# Refining an antibody Fv against sigma-70 region 4

The starting design was an antibody Fv modelled against a mostly helical surface of sigma-70 region 4 from Lachnospiraceae. Every structure and every effect on binding described here was a computational judgment, not a measurement.

Target sequence: MEAFVEKGNLFLLYSGLLKEKQRQIYEYHILEDMSFTEIGLEMGITRQAAQAVFRKADEKLKFIEENLHLAEKWLSIRRCAEEIQNKARDAEIKALAGEIIHGI

Starting design: VH: QVQLVQSGAEVKKPGASVKVSCKASGYTFTDYGMHWVRQAPGQGLEWMGRIGYEPTITKYAPRLQDRVTMTRDTSTSTVYMELSSLRSEDTAVYYCAREIGLGLSSLDYWGQGTTVTVSS VL: DVVMTQSPLSLPVTLGQPASISCKSSQSLQNRLGINYLNWFQQRPGQSPRRLIYEASKRDSGVPDRFSGSGSGTDFTLKISRVEAEDVGVYYCMQYKQHTYTFGQGTRLEIK

Predicted starting complex, target first:
Amino acid sequence: MEAFVEKGNLFLLYSGLLKEKQRQIYEYHILEDMSFTEIGLEMGITRQAAQAVFRKADEKLKFIEENLHLAEKWLSIRRCAEEIQNKARDAEIKALAGEIIHGI
Amino acid sequence: QVQLVQSGAEVKKPGASVKVSCKASGYTFTDYGMHWVRQAPGQGLEWMGRIGYEPTITKYAPRLQDRVTMTRDTSTSTVYMELSSLRSEDTAVYYCAREIGLGLSSLDYWGQGTTVTVSS
Amino acid sequence: DVVMTQSPLSLPVTLGQPASISCKSSQSLQNRLGINYLNWFQQRPGQSPRRLIYEASKRDSGVPDRFSGSGSGTDFTLKISRVEAEDVGVYYCMQYKQHTYTFGQGTRLEIK
């Protein structure tokens, strides 16, 4: 799994626990693929300041996941639902598994 | 419950300035940004800019950048938008709208609007 | 600037019939995870705008399920499955992928 996908998924789960500046810089870097130089220009701060805020946000998201494990749990549920969808022959059961996959 | 209450209607002459207030309640004021959007009579919505909280980060629409200033007062949970060098084209209803604090900004709650009329 | 283009600009509809509004952006609104930075707003006569749809397809709390959003990248659609009298108003799409937000021109929905 690409590193930005993993970080993006943690951000989508936990971004509400970040301060506004942390959310903005993390979103710009991970979801929008902006460099810290570009972020610095956009926000009127130095590249180094943008990077420092990003590191703090990244550490916080990792810390939250290490304690709550929501990303790990969602991945496990998705894998089970995908296996049910693949193994089931009943169209209704396949559809229910698909709803689980889209709901997580 | 989230409420955004704006100051009353204003009548101004060309060349003057106007300062519209937006008082927030029902949420943690310091965790969310605020946007301003205006609507000229019979026209569509025009985004004017935003102000965040930490640091105070502003972003203004390029065509208004030289005339608009957004500020806040945390002690009163109030955001202000000031537009200077008013022209007749600035006659509009001005709205404040809250930025969602979940990382993917969007204007979820809107104030009631403030009518600003610029006439000679 | 990202230009947002709505069509039609005027949409007369018979009560109970479906309505469909198109919104096109001059640049992709999709991020690296496939999330589209597009909102839909409804403005009833004499009222402030109200958000209906965020992230192109997610309905806000309290928005009737007859409203749905779809599309990705540059092409987006708002659908109303069965128009009711309370749906009269102007509908706007808005992009927030770029940090200078822009609205479409608006689509005025009227009952025939």

Binder residues are marked HC (heavy chain) or LC (light chain), and unmarked residues belong to the target. Numbering is sequential along each chain and follows no antibody scheme.

CDR-L1 covered a hydrophobic patch, with LC Leu33 nestled among target Phe4, Val5, Gly8, Leu12 and Leu31. Beside it, LC Arg32 formed a salt bridge with Asp33, and LC Tyr37 hydrogen-bonded to Glu27 and Glu32. From CDR-L3, LC Lys97 paired with Glu32, while LC His99 reached Tyr28 and Glu42. The heavy chain added salt bridges from HC Arg50 to Glu20 and from HC Lys59 to Glu42, although HC Glu99 placed a like charge near Glu20.

## 1. LC Q98L

The LC Q98L variant was scored as beneficial for predicted binding. LC Gln98, in CDR-L3, had made no consistent contact, whereas leucine rested against target Tyr28 and Glu32. A nonpolar side chain plausibly suited the aromatic ring and the glutamate's carbon stem. New hydrogen bonds also joined HC Tyr53 to Arg23 and LC His99 to Glu27. This candidate became the template, the design on which further substitutions were made.

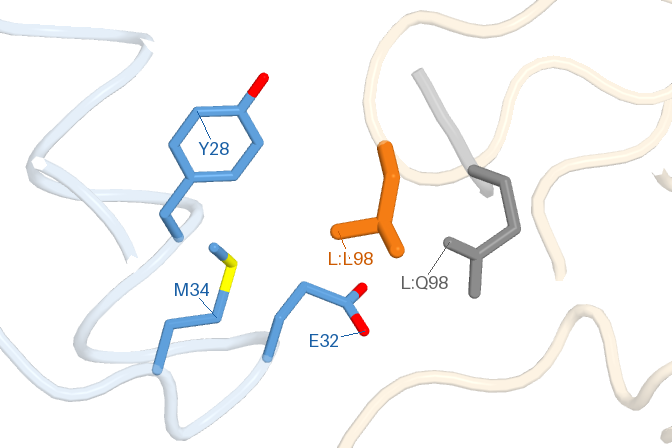
LC Q98L beside target Tyr28, Glu32 and Met34, with the old side chain gray, the new one orange and target residues blue. Dashes in these pictures mark polar contacts in a single prediction; some don't hold up in repeat predictions, and the text doesn't count them.

## 2. HC I57T / LC L33V

Following HC I57T / LC L33V, the Fv was predicted to bind far less tightly than the template. HC Ile57, in CDR-H2, had leaned on Glu20 and Lys21, and LC Leu33 had filled the hydrophobic patch. The candidate could not be placed reliably, so its contacts were unknown. Valine may have been too short for the patch, but that substitution was not tested alone.

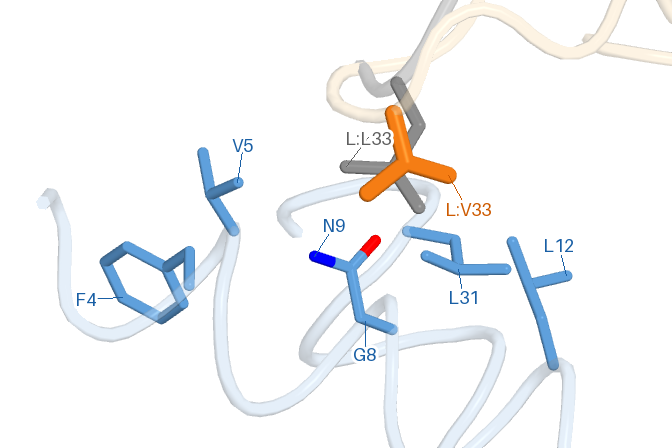
LC L33V with target Phe4, Val5, Gly8, Leu12 and Leu31.

## 3. HC R50H / LC R32K

With HC R50H / LC R32K, the modelled complex was far less stable, and no trustworthy binding arrangement emerged. HC Arg50 had paired with Glu20. LC Arg32 had combined its Asp33 salt bridge with packing against Phe4 and Leu31 and a hydrogen bond to the Ile30 backbone. Histidine is shorter and mostly neutral, while lysine keeps the charge without arginine's flat hydrogen-bonding group, so either change could have contributed.

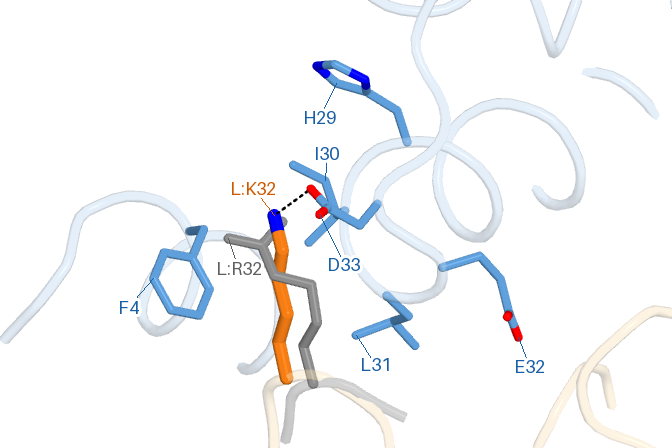
LC R32K with target Phe4, Ile30, Leu31 and Asp33.

## 4. HC G52N / LC R32M / LC L98W

Scoring placed HC G52N / LC R32M / LC L98W far below the template in predicted binding, and its position on the target was uncertain. Methionine removed the charge that had paired with Asp33. Asparagine added a side chain where HC Gly52 had grazed Glu20, and tryptophan added bulk where LC Leu98 had met Tyr28 and Glu32. Lost charge pairing and crowding were both possible causes.

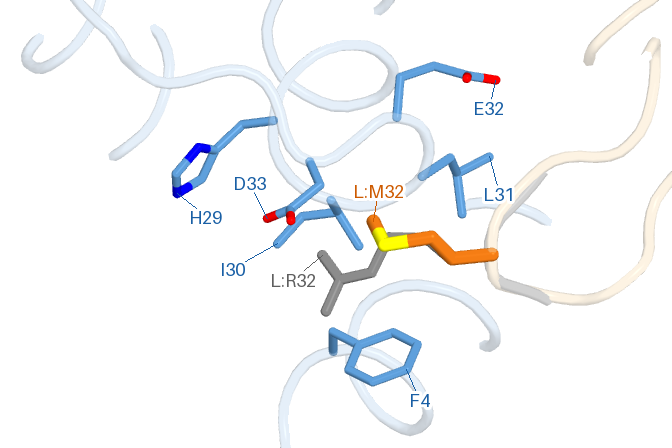
LC R32M, laid onto the earlier design's pose, with target Phe4, Ile30, Leu31 and Asp33.

## 5. HC I57V

The predicted affinity of HC I57V came out about even with the template. Valine kept isoleucine's contacts with Glu20 and Lys21, suggesting that the extra carbon contributed little. HC Glu54 gained contacts with Glu20, while HC Tyr53 lost its hydrogen bond to Arg23. The template stayed as it was.

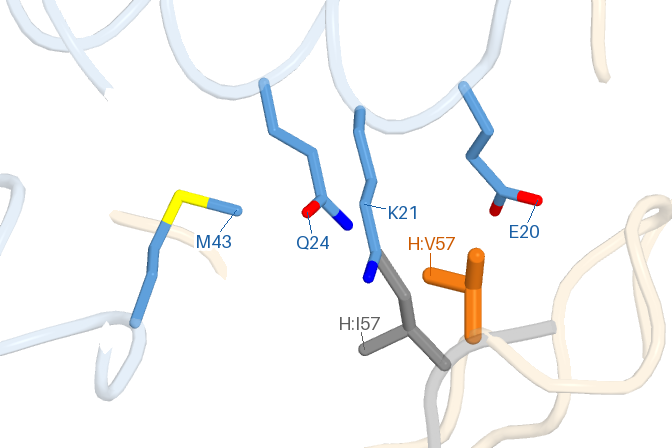
HC I57V with target Glu20, Lys21, Gln24 and Met43.

## 6. HC E54D / HC T56S / LC T100R

The computed verdict on HC E54D / HC T56S / LC T100R was beneficial. LC Thr100, in CDR-L3, had lacked a regular partner, but arginine reached Glu42 and formed a salt bridge. In CDR-H2, HC Asp54 retained a backbone hydrogen bond to Glu20 and also lay against it. HC Ser56 brushed Lys21, where threonine had made no lasting contact.

The added positive charge looked well suited to this acidic surface, although no substitution could be credited individually. All three were carried into the new template.

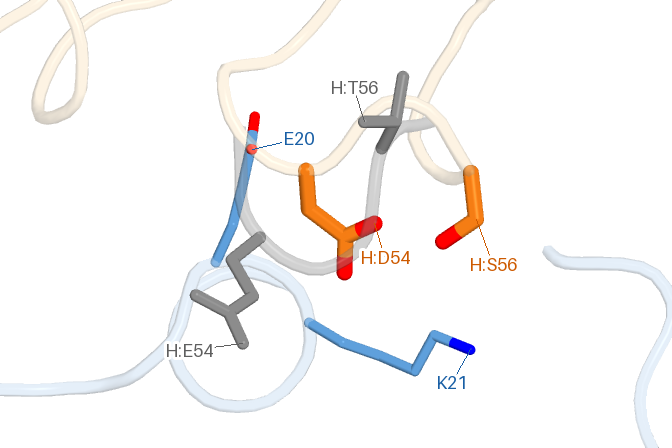
HC E54D / HC T56S with target Glu20 and Lys21.

## 7. HC I57V / LC Y101W

Following HC I57V / LC Y101W, the Fv was expected to bind more tightly, and the candidate became the template. HC Val57 met Glu20, Lys21 and Gln24 as isoleucine had, and neither aromatic residue at LC position 101, in CDR-L3, consistently reached the target.

The contacts changed elsewhere. The backbones of HC Asp31 and HC Gly33, in CDR-H1, gained hydrogen bonds to Arg23 and Glu20 respectively, and HC Asp54 settled against Lys21. HC Arg50 lost its Glu20 salt bridge, and HC Tyr53 gave up some contact with that residue. Since HC I57V alone had been neutral, tryptophan may have acted indirectly on the loops, but that earlier comparison used a different template.

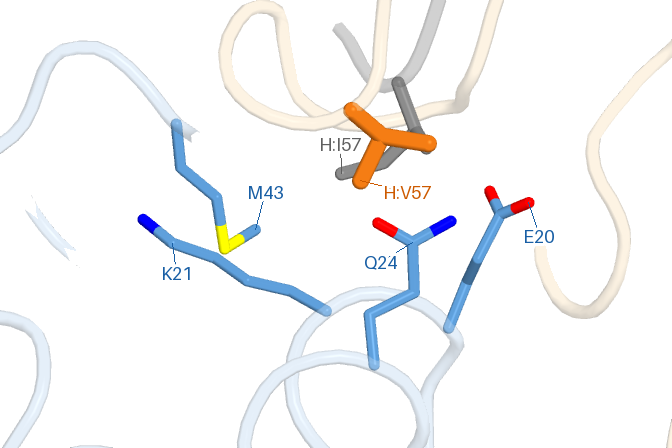
HC I57V alongside target Glu20, Lys21, Gln24 and Met43.

## 8. HC S56G

After HC S56G, the complex was predicted to be far less stable. In the template, HC Ser56 had rested against Met43, whereas glycine only skimmed Glu20. The Fv shifted, losing the CDR-H1 backbone hydrogen bonds and the packing of HC Asp54 against Lys21. The return of the HC Arg50 salt bridge did not compensate. Removing the side chain may have both cost a contact and loosened CDR-H2.

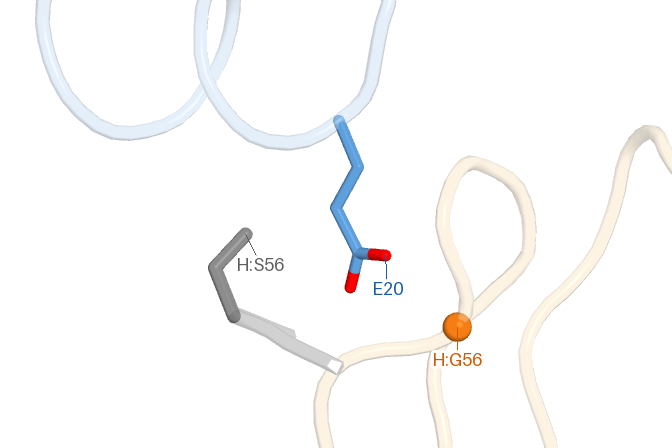
HC S56G near target Glu20, with the old binder laid onto the new pose.

## 9. HC D31W / LC L33V

In predicted binding, HC D31W / LC L33V ranked far below the template and yielded no dependable pose. HC Asp31 had bonded to Arg23 through its backbone, and tryptophan introduced considerable bulk there. LC L33V again shortened the side chain in the hydrophobic patch. Its presence in another large loss strengthened the suspicion against it without isolating its effect.

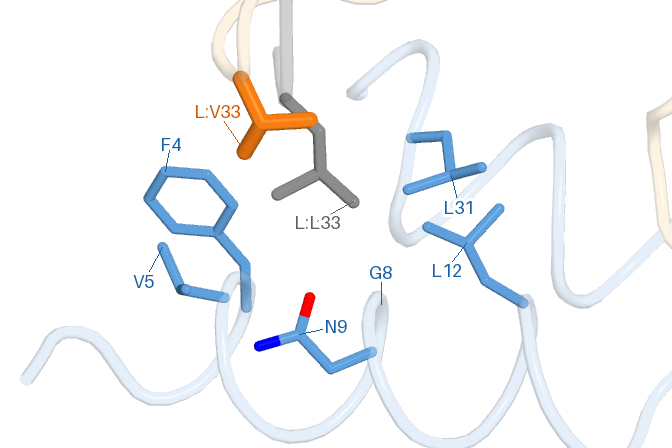
LC L33V, laid onto the earlier design's pose, with target Phe4, Val5, Gly8, Leu12 and Leu31.

## 10. HC R50Y

The computed affinity of HC R50Y fell behind that of the template. By this stage, HC Arg50 had only glancing contact with Gln24 and Tyr28. Tyrosine made a hydrogen bond to Glu20, but the CDR-H1 backbone bonds disappeared and HC Asp54 moved its packing from Lys21 to Glu20. The new bond apparently did not repay the disturbance around it.

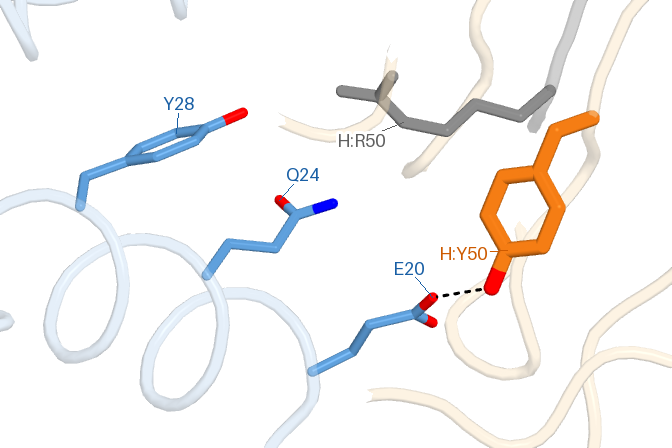
HC R50Y with target Glu20, Gln24 and Tyr28.

## 11. HC G33A / LC R32E / LC L33Y

HC G33A / LC R32E / LC L33Y was scored as severely detrimental to predicted binding. The Fv adopted a different pose, in which HC Ala33 lacked glycine's backbone bond to Glu20. LC Glu32 and LC Tyr33 left the former site for the target's N-terminus, the glutamate grazing Met1 and Glu2 and the tyrosine lying against Met1. Repulsion from Asp33 and an oversized ring in the hydrophobic patch were plausible contributors.

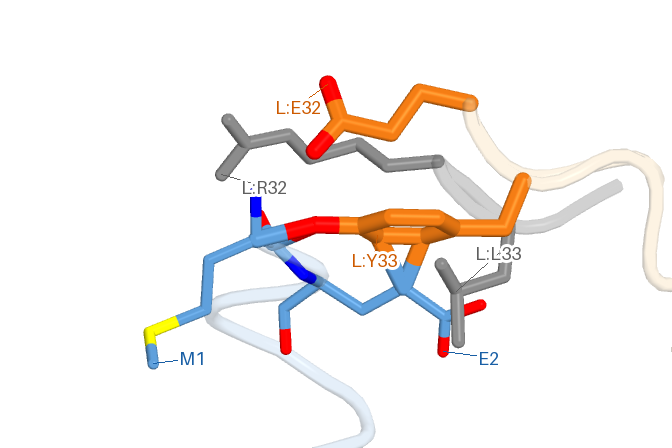
LC R32E / LC L33Y near target Met1 and Glu2, with the old binder laid onto the new pose.

## 12. HC G52A / LC N31L / LC L33H

Following HC G52A / LC N31L / LC L33H, binding was predicted to be much weaker, with no convincing placement of the Fv. HC Gly52 had sat at the edge of Glu20, and LC Asn31 had leaned on target Leu31. Histidine put a polar ring in place of LC Leu33, probably a poor match for the hydrophobic patch, though the other substitutions may also have mattered.

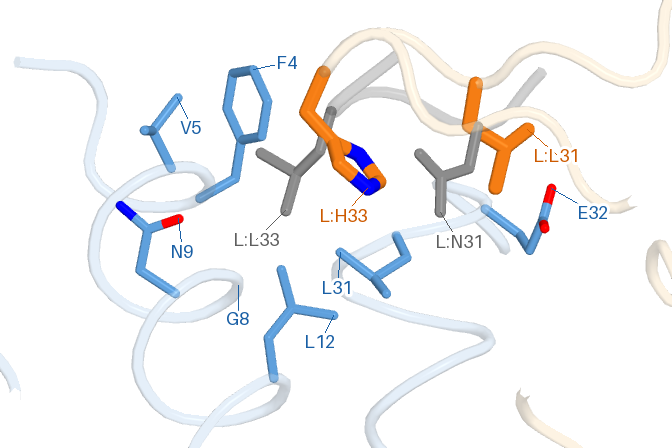
LC N31L / LC L33H, laid onto the earlier design's pose, with target Phe4, Val5, Leu12, Leu31 and Glu32.

## 13. HC S56E / HC L104M

With HC S56E / HC L104M, the modelled complex was less stable. HC Glu56 traded serine's Met43 contact for a salt bridge with Lys21. In CDR-H3, HC Met104 pressed against Leu12, which leucine had scarcely reached. Both looked attractive locally, but the CDR-H1 backbone bonds and the packing of HC Asp54 against Lys21 were lost, which may have outweighed the gains.

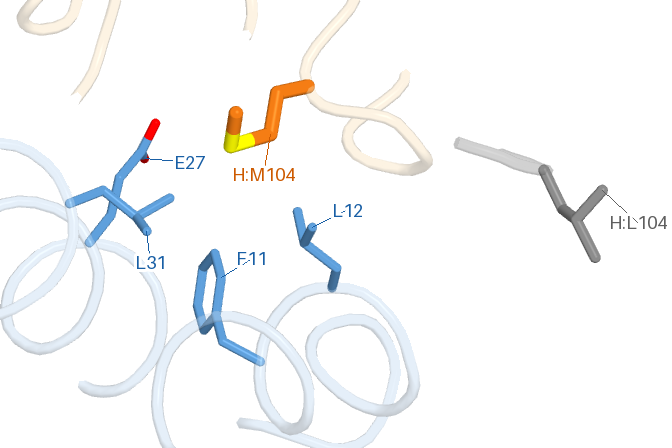
HC L104M near target Phe11, Leu12, Glu27 and Leu31, with the old binder laid onto the new pose.

## 14. HC S56R / LC Y37S

Scoring put the predicted binding of HC S56R / LC Y37S far below the template. Neither new residue held a consistent contact, so the Met43 packing vanished along with tyrosine's hydrogen bonds to Glu27 and Glu32. LC Ser37 kept a hydroxyl but presumably lacked the reach to use it. The Fv also shifted and lost its CDR-H1 backbone bonds, and the cost could not be divided between the substitutions.

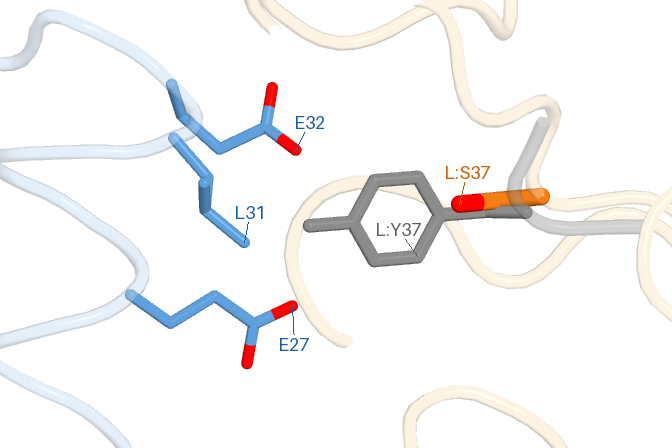
LC Y37S with target Glu27, Leu31 and Glu32.

## 15. HC Y32F / HC G33A / HC R50Y

The predicted affinity of HC Y32F / HC G33A / HC R50Y came out behind the template. HC Phe32 lost tyrosine's contact with Arg23, HC Ala33 merely brushed Glu20 where glycine had hydrogen-bonded, and HC Tyr50 bonded to Gln24. HC Asp54 also lost its salt bridge with Lys21. Because HC R50Y had been unfavorable alone, the contribution of the CDR-H1 substitutions remained unclear.

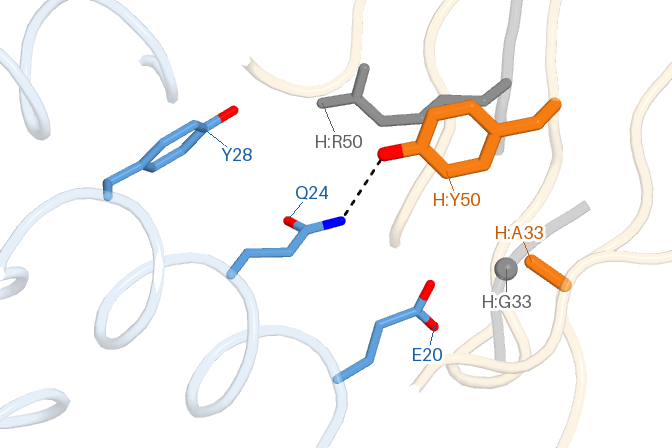
HC G33A / HC R50Y with target Glu20, Gln24 and Tyr28.

## The final design and the target's preferences

Candidate 7 was the best design, with a confidently modelled interface and far better predicted binding than the start. It carried HC E54D/T56S/I57V and LC Q98L/T100R/Y101W.

Final design: VH: QVQLVQSGAEVKKPGASVKVSCKASGYTFTDYGMHWVRQAPGQGLEWMGRIGYDPSVTKYAPRLQDRVTMTRDTSTSTVYMELSSLRSEDTAVYYCAREIGLGLSSLDYWGQGTTVTVSS VL: DVVMTQSPLSLPVTLGQPASISCKSSQSLQNRLGINYLNWFQQRPGQSPRRLIYEASKRDSGVPDRFSGSGSGTDFTLKISRVEAEDVGVYYCMQYKLHRWTFGQGTRLEIK

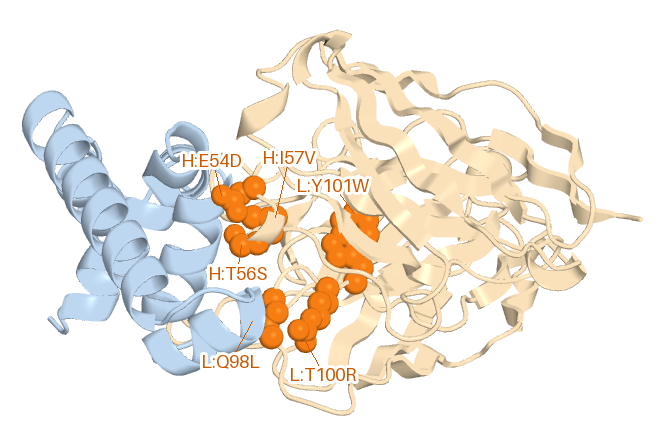
The whole final complex, with the target pale blue, the binder pale orange and side chains that differ from the start as orange spheres.

The predictions favored an intact CDR-L1: aliphatic LC Leu33 in the hydrophobic patch, positive LC Arg32 beside Asp33, and LC Tyr37 reaching Glu27 and Glu32 with its hydroxyl. Every candidate that altered these fared far worse, although each carried other substitutions too. In CDR-L3, they favored nonpolar LC Leu98 against Tyr28, with positive LC Lys97 and LC Arg100 facing Glu32 and Glu42.

On the heavy chain, they favored small HC Ser56 beside Met43, acidic HC Asp54 beside Lys21, and arginine over tyrosine at position 50, while position 57 accepted either isoleucine or valine. The changes to avoid were glycine at HC position 56 and substitutions that gained a local contact at the expense of the CDR-H1 backbone bonds to target Glu20 and Arg23.